Researcher: The target is a bacterial SelT/SelW/SelH family protein: MADWKMEAEIEYCVPCGYANLAAWMTSELFQAAGTAIAISLKPGVAGAFKVTVDNQVLWDKKEQGKSPDVMEAKELKAKVINMLESLTKV

The starting binder is a nanobody: EVQLVESGGGLVQPGGSLTLSCAASGFTRDDDVRAWYRQAPGKKRELVAGIYLGGFIEYMDSVKGRFTISRDNAKNSVYLQMNSLRAEDTAVYYCAADDYLRGDDLYWGQGTLVTVSS

A model of the two together, with the target as the first chain:
């Protein structure tokens, strides 16, 4: 039985070459939550880049107008840490 | 100790070129994210170009085709070749780095001023 506490999905634009950007995002999420987060990479439509954790949209390129940069990835990491802390409180 | 030191800024005429350099030391890996940001007076710091894990490169729209980011891991350096410079490119340019294995905050250099003036 898998024992992760959170599920993430990263939808990415295949023709944009965003697969490596999506892979980089997984490294940030793993730094935040380790084995407590299960991460799926899903090919998406042209221009897509969307990070969803437990049905909360943390980044959507369609709404943000850009892919997350390295500064913004640190903010997403912090949000995931806070979400995990909420799940682990007594 | 992690350090990033920018160089190569200066005064240049519109249409000219500059190469910015960023020397890095103290990082545990040579495949970490490296980026150039810039900040013009009265504006927010904005991404110019980044090299991400796996060699993926991103540019802001206004510099595509004019700027090129590159990396030399043997020298622990990242470069920004800036061609066809415009007055709008005037800013302090900052080198930024992420060492994702450490889990620390983003690292920044001191900045190097680029002035594009007719």
């Amino acid at each position: 039985m898998a024992d992760w506490k959170m599920e993430a999905e990263i939808e990415y634009c295949v023709p944009c070459g965003y697969a490596n950007l999506a892979a980089w995002m997984t490294s940030e999420l793993f730094q935040a939550a380790g084995t407590a987060i299960a991460i799926s990479l899903k090919p998406g439509v042209a221009g897509a880049f969307k990070v969803t954790v437990d049905n909360q949209v943390l980044w959507d390129k369609k709404e943000q107008g850009k892919s997350p940069d390295v500064m913004e990835a640190k903010e997403l990491k912090a949000k995931v840490i806070n979400m995990l802390e909420s799940l682990t409180k007594v | 100790e992690v350090q990033l030191v920018e160089s190569g800024g200066g005064l240049v005429q519109p249409g000219g070129s500059l190469t910015l350099s960023c020397a890095a030391s103290g990082f545990t890996r040579d495949d970490d994210v490296r980026a150039w940001y810039r900040q013009a007076p009265g504006k927010k710091r904005e991404l110019v170009a980044g090299i991400y894990l796996g060699g993926f490169i991103e540019y802001m729209d206004s510099v595509k085709g004019r700027f090129t980011i590159s990396r030399d891991n043997a020298k622990n350096s990242v470069y920004l070749q800036m061609n066809s410079l415009r007055a709008e490119d005037t800013a302090v340019y900052y080198c930024a780095a992420d060492d994702y294995l450490r889990g620390d905050d983003l690292y920044w250099g001191q900045g190097t001023l680029v002035t594009v003036s007719s």

How does it sit on the target?

Modeller: It has no dependable placement. All structures and binding effects here are computed, not measured. Numbering runs sequentially along each chain, without an antibody scheme.

Researcher: What about Y52Q+Y100R+D104L+L106S, spanning the binder's CDR2 and CDR3 loops?

Modeller: That mutant is expected to hurt binding. Its placement is also uncertain, so contacts cannot explain why.

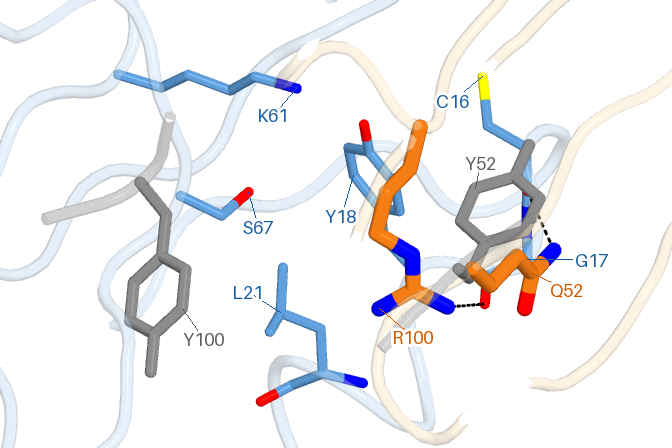
Y100R and Y52Q near target Tyr18, Leu21 and Ser67, with the old binder laid onto the new pose, old side chains gray, new ones orange and target residues blue. Only one of the repeated predictions is pictured each time, with dashes for its possible hydrogen bonds; only those that persist from model to model count as bonds in the text.

Researcher: And F56Y+L106E, adding a hydroxyl in CDR2 and a charge in CDR3?

Modeller: The pair is predicted to diminish binding, again without a reliable pose to interpret.

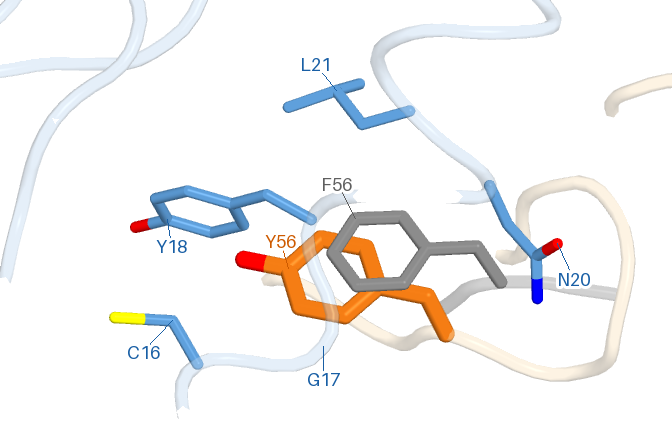
F56Y beside target Tyr18, Asn20 and Leu21.

Researcher: G54F+D98E puts a ring in CDR2 and a longer acid in CDR3. What follows?

Modeller: It is expected to help, and becomes the parent sequence. A pose emerges: binder Phe54 lies against target Asn20, Ala23 and Trp24, its backbone hydrogen-bonding to Asn20. Binder Glu98 touches target Val70 but sits near the like-charged Glu28. The ring plausibly anchors the loop on the helix, though neither mutation is tested alone.

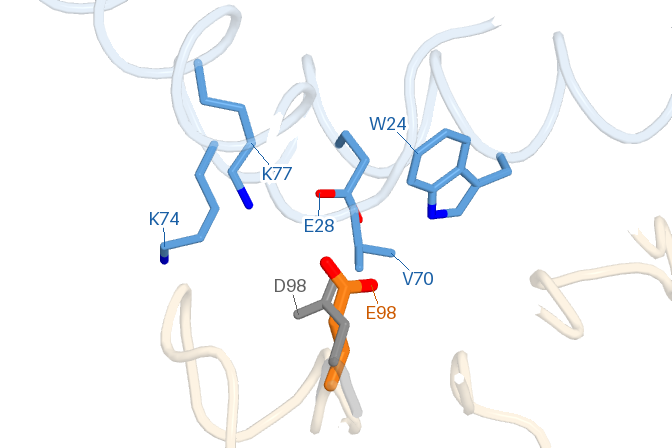
D98E among target Trp24, Glu28, Val70 and Lys74.

Researcher: What of L53G+F54E+Y100S+D105P? Besides that ring, it replaces Leu53, against target Trp24; Tyr100, against target Ser27 and Gln31; and Asp105, grazing target Lys74.

Modeller: Binding is predicted to diminish sharply, and the pose becomes uncertain. Putting a charge against target Ala23 and Trp24 may contribute.

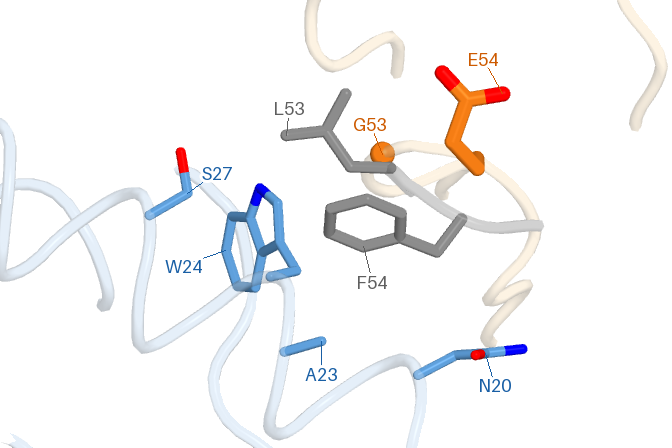
F54E and L53G near target Asn20, Ala23 and Trp24.

Researcher: And F56M+G103Y? Binder Phe56 rests on target Tyr18, Asn20 and Leu21, while Gly103's backbone bonds to target Gln31.

Modeller: This is expected to hurt. Met56 keeps only target Tyr18, and binder Phe54 leaves target Trp24. Tyr103 touches target Gln31 and makes a backbone bond to Lys77, apparently too little to repay the lost packing.

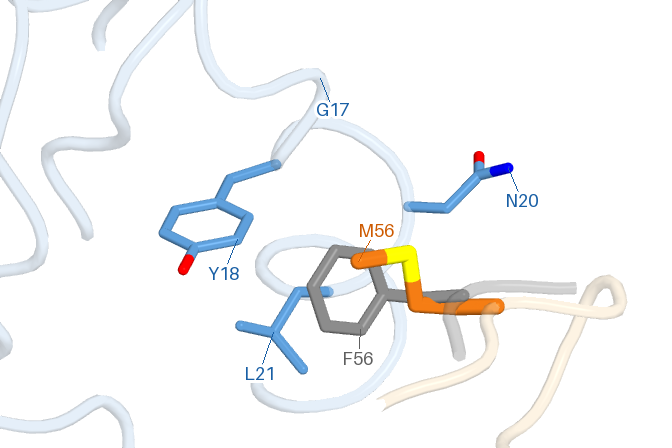
F56M beside target Tyr18, Asn20 and Leu21.

Researcher: How about F56Y+E58Q? It alters the same ring, plus CDR2's Glu58, which only brushes target Ser67 and Pro68.

Modeller: These mutations are predicted to boost binding, and both carry forward. Tyr56 retains the ring's contacts, while Gln58 hydrogen-bonds to target Ser67's backbone and touches Asp69. Binder Tyr52 and Tyr100 gain bonds to the target backbone at Val70 and Ser27, respectively. Removing a negative charge near target Asp69 probably eases repulsion.

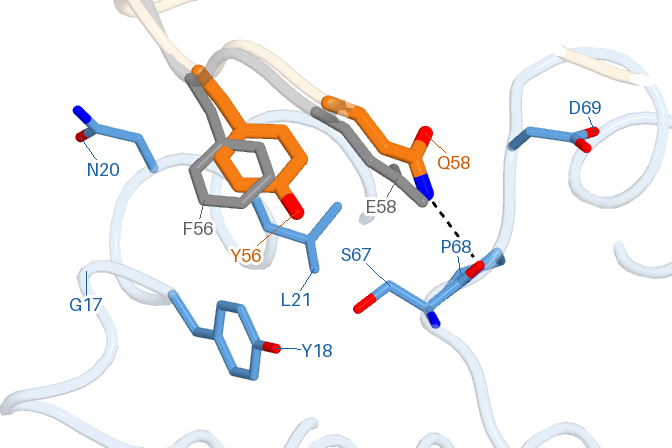
F56Y and E58Q with target Asn20, Leu21, Ser67 and Asp69.

Researcher: Take V33N+L53G+E98D+Y100R. Val33, in CDR1, touches target Trp24 and Val70. Binder Leu53 shares that tryptophan, Glu98 shares that valine, and Tyr100 meets target Ser27 and Gln31.

Modeller: The set is expected to help and becomes the parent sequence. Asn33 keeps its packing and hydrogen-bonds to target Trp24, which Gly53 scarcely reaches. Asp98 forms a salt bridge with target Lys74. Arg100 forms another with target Glu28 and hydrogen-bonds to Ser27 and Gln31. Better polar pairing is the likely reason, though Y100R also appeared in an unfavorable set on the starting design, so context may matter.

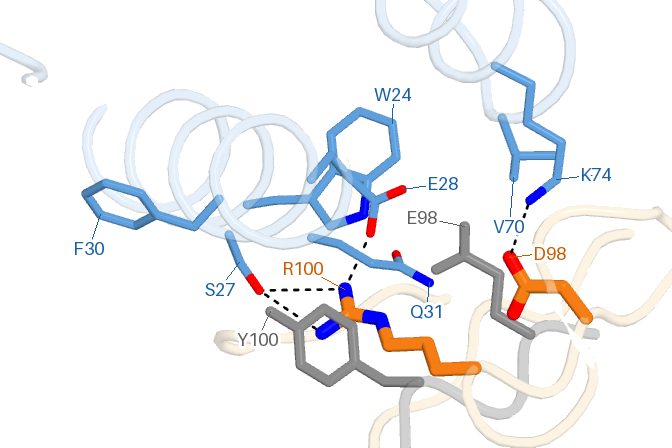
Y100R and E98D with target Ser27, Glu28, Gln31 and Lys74.

Researcher: What does N33V+R100S do, replacing those partners of target Trp24 and Glu28?

Modeller: It is predicted to diminish binding. Val33 still packs but cannot offer the hydrogen bond, and Ser100 merely grazes target Gln31. This suggests those polar links matter, without separating them.

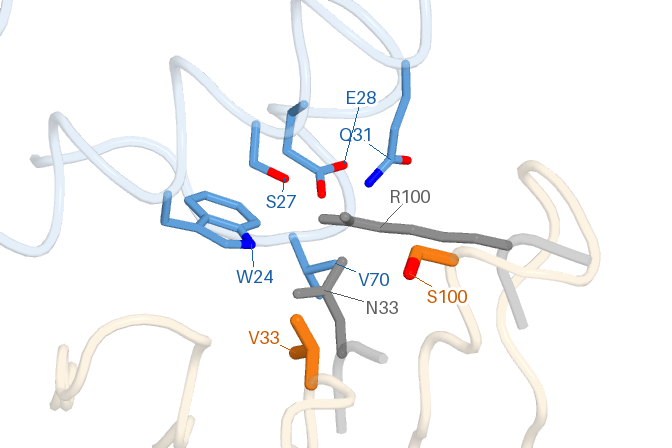
N33V and R100S near target Trp24, Glu28 and Gln31.

Researcher: And Q58K+R100S+D104H+D105Y? Gln58 bonds to the target backbone at Ser67 and Pro68, Arg100 pairs with target Glu28, Asp104 bridges target Lys74 and Lys77, and Asp105 skims target Lys74.

Modeller: Together they are expected to hurt. Lys58 keeps the bond to target Ser67, but Ser100 has no stable partner, His104 moves to target Ile81, and Tyr105 stays peripheral. Losing salt bridges on both helices seems the likeliest cost.

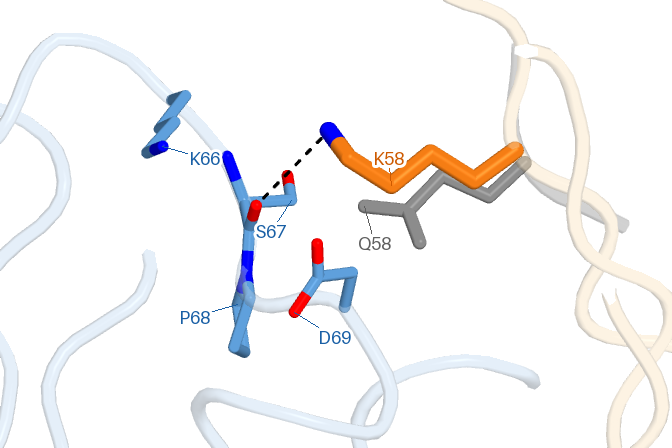
Q58K beside target Ser67, Pro68 and Asp69.

Researcher: What about G53D+Y56F+D98S+G103S? The glycines lightly touch target Trp24 and Gln31, respectively. Tyr56 covers target Asn20, Leu21 and Trp24, and Asp98 pairs with target Lys74.

Modeller: Predicted binding diminishes. Phe56 preserves the packing, Asp53 makes only glancing contact, and Ser103 makes no lasting one. Ser98 loses the salt bridge, and CDR2 loses hydrogen bonds to target Asn20 and Ser67, any of which could contribute.

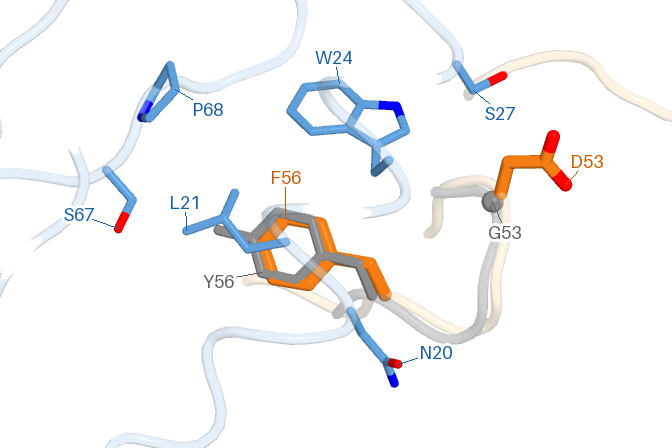
Y56F and G53D near target Asn20, Leu21, Trp24 and Ser27.

Researcher: Consider Y52A+F54H+R100T+D104Y. Tyr52 spans target Trp24 and Val70, Phe54 covers target Ala23, Trp24 and Ser27, and the other two supply salt bridges.

Modeller: This mutant is expected to hurt badly. The pose shifts, with Ala52 and His54 touching only target Trp24. Thr100 hardly engages, and Tyr104 lies on target Ile81, keeping a backbone bond to Lys74. Aromatic packing and charge pairing probably suffer together.

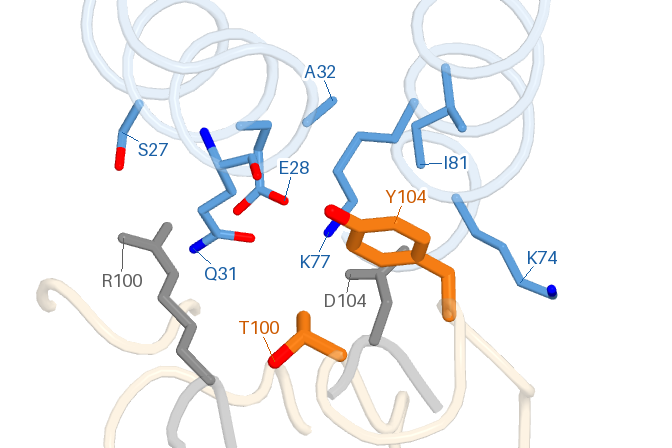
D104Y and R100T with target Glu28, Gln31, Lys74, Lys77 and Ile81.

Researcher: And N33V+R34M+Q58K+R100S? Binder Arg34 has no consistent contact, while the others engage target Trp24, Ser67 and Glu28, respectively.

Modeller: It is predicted to diminish binding greatly, leaving no trustworthy pose. The drop is larger than for N33V+R100S, implicating the added mutations, but contacts cannot say how.

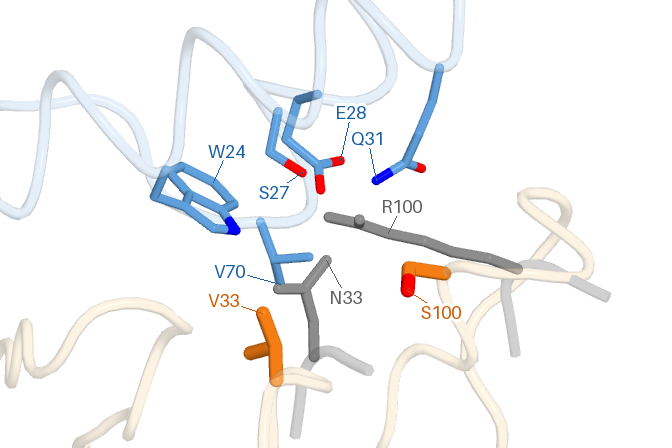
R100S and N33V near target Trp24, Glu28 and Val70.

Researcher: How does N33D+Q58H+D98S+L106E fare? It changes the partners of target Trp24, Ser67 and Lys74, plus binder Leu106, which rests against target Val70, Met71 and Lys74.

Modeller: The combination is expected to hurt severely, and its placement is unresolved. New acids facing largely nonpolar surface may be costly, because they must shed water to fit there.

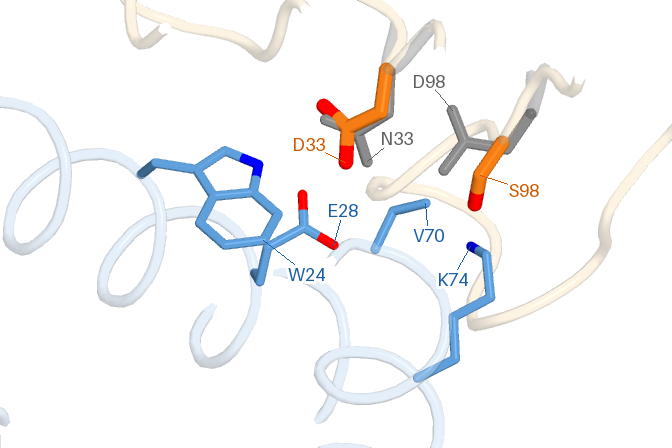
N33D and D98S near target Trp24, Val70 and Lys74, with the mutant laid onto the earlier design's pose.

Researcher: What about N33F+D104Y, putting rings where the binder bonds to target Trp24 and bridges the two lysines?

Modeller: Binding is predicted to diminish steeply. Phe33 touches only target Val70, and Tyr104 meets target Lys74 without a salt bridge. Binder framework residue Tyr37 also loses target Asp69, Val70 and Met71, suggesting that added bulk disturbs the neighboring fit.

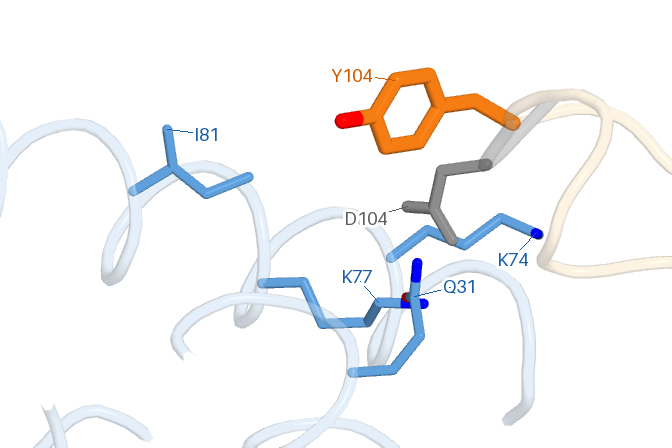
D104Y beside target Lys74, Lys77 and Ile81.

Researcher: And N33Y+G103A? Asn33 sits against target Trp24 and Val70, while Gly103 just brushes target Gln31.

Modeller: This too is expected to hurt greatly. Tyr33 keeps only target Val70, Ala103 grazes target Lys74, and binder Tyr37 loses the same contacts. The repeated pattern suggests a ring is too large at position 33, although both mutants carry a second mutation.

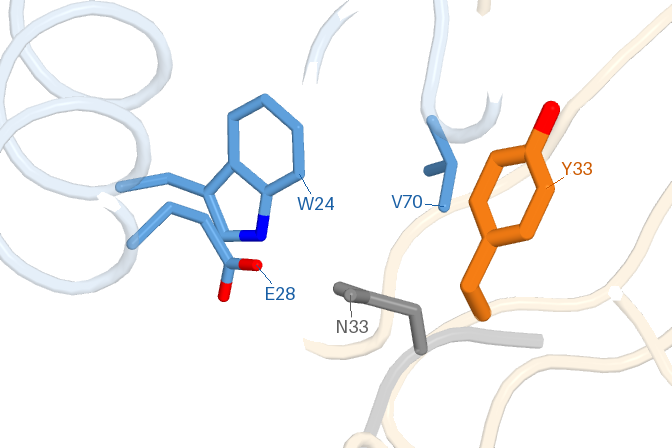
N33Y with target Trp24, Glu28 and Val70.

Researcher: What of Y52R+F54P+G55P+R100K? Both old rings touch target Trp24, Gly55's backbone bonds to target Asn20, and Arg100 engages target Ser27, Glu28 and Gln31.

Modeller: The prediction is for strongly diminished binding. Arg52 and Pro54 still reach target Trp24, and Pro55 keeps the backbone bond, but binder Tyr37 and Tyr56 lose packing. Lys100 retains the salt bridge, yet lacks arginine's hydrogen bonds and approaches target Lys74 and Lys77. Repulsion and a proline-stiffened loop could both contribute.

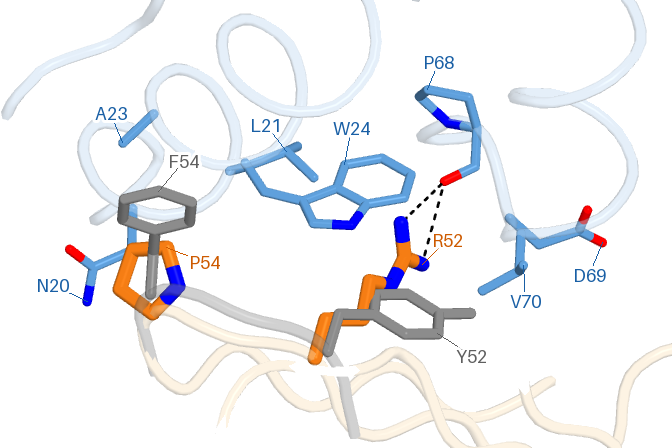
Y52R and F54P near target Asn20, Trp24, Pro68 and Val70.

Researcher: And N33V+F54A? Both old residues contact target Trp24, with Phe54 also covering target Ala23 and Ser27.

Modeller: That pair is expected to hurt. Val33 packs without its hydrogen bond, Ala54 keeps target Ala23 and Trp24 but misses Ser27, and the loop's backbone bonds to target Asn20 disappear. The smaller side chain may seat CDR2 less securely, though its effect is not isolated.

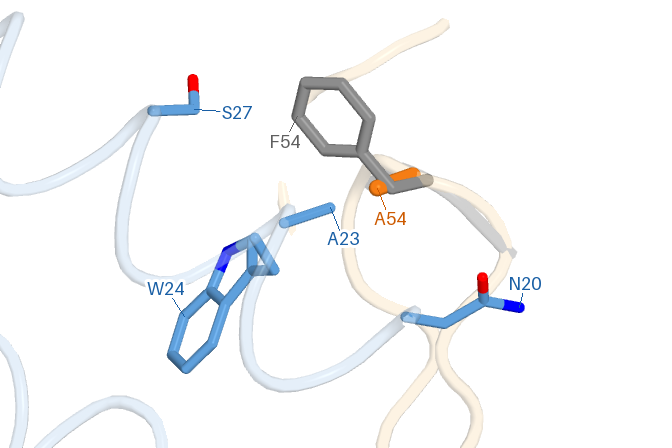
F54A beside target Asn20, Ala23, Trp24 and Ser27.

Researcher: Which design comes out best overall?

Modeller: The one carrying V33N+L53G+G54F+F56Y+E58Q+Y100R, with position 98 back at aspartate: EVQLVESGGGLVQPGGSLTLSCAASGFTRDDDNRAWYRQAPGKKRELVAGIYGFGYIQYMDSVKGRFTISRDNAKNSVYLQMNSLRAEDTAVYYCAADDRLRGDDLYWGQGTLVTVSS

Its predicted binding is far better than the starting design's, and its interface is modelled with moderate confidence.

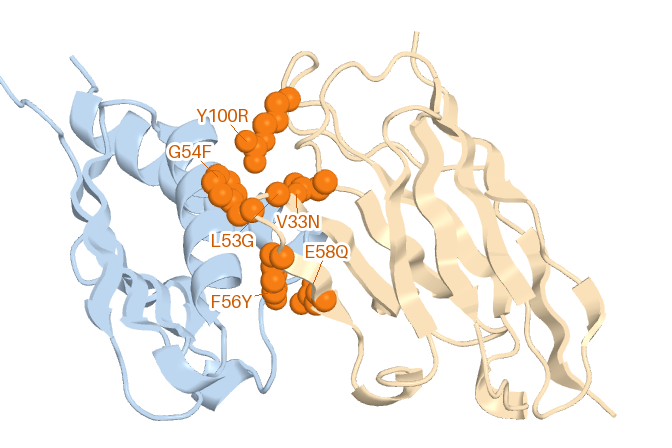
The whole final complex, with the target pale blue, the binder pale orange and side chains that differ from the start as orange spheres.

Researcher: So what does this target want from a binder?

Modeller: The predictions favor aromatic side chains at binder positions 52, 54 and 56 around target Trp24, with CDR2 backbone bonds to target Asn20. They also favor neutral hydrogen-bonding groups: a compact Asn33 for target Trp24, and Gln58 for the target backbone at Ser67 and Pro68. Binder Tyr37, Leu106 and Trp108 cover the nonpolar patch formed by target Val70 and Met71. CDR3 supplies complementary charges, with Arg100 facing target Glu28, Asp98 facing target Lys74, and Asp104 reaching target Lys74 and Lys77.

Because the mutations come in groups, each preference is an inference. On that basis, avoid rings at binder position 33, acids at 33, 54 or 106, prolines or small residues in place of the CDR2 aromatics, and substitutions that remove the CDR3 salt bridges.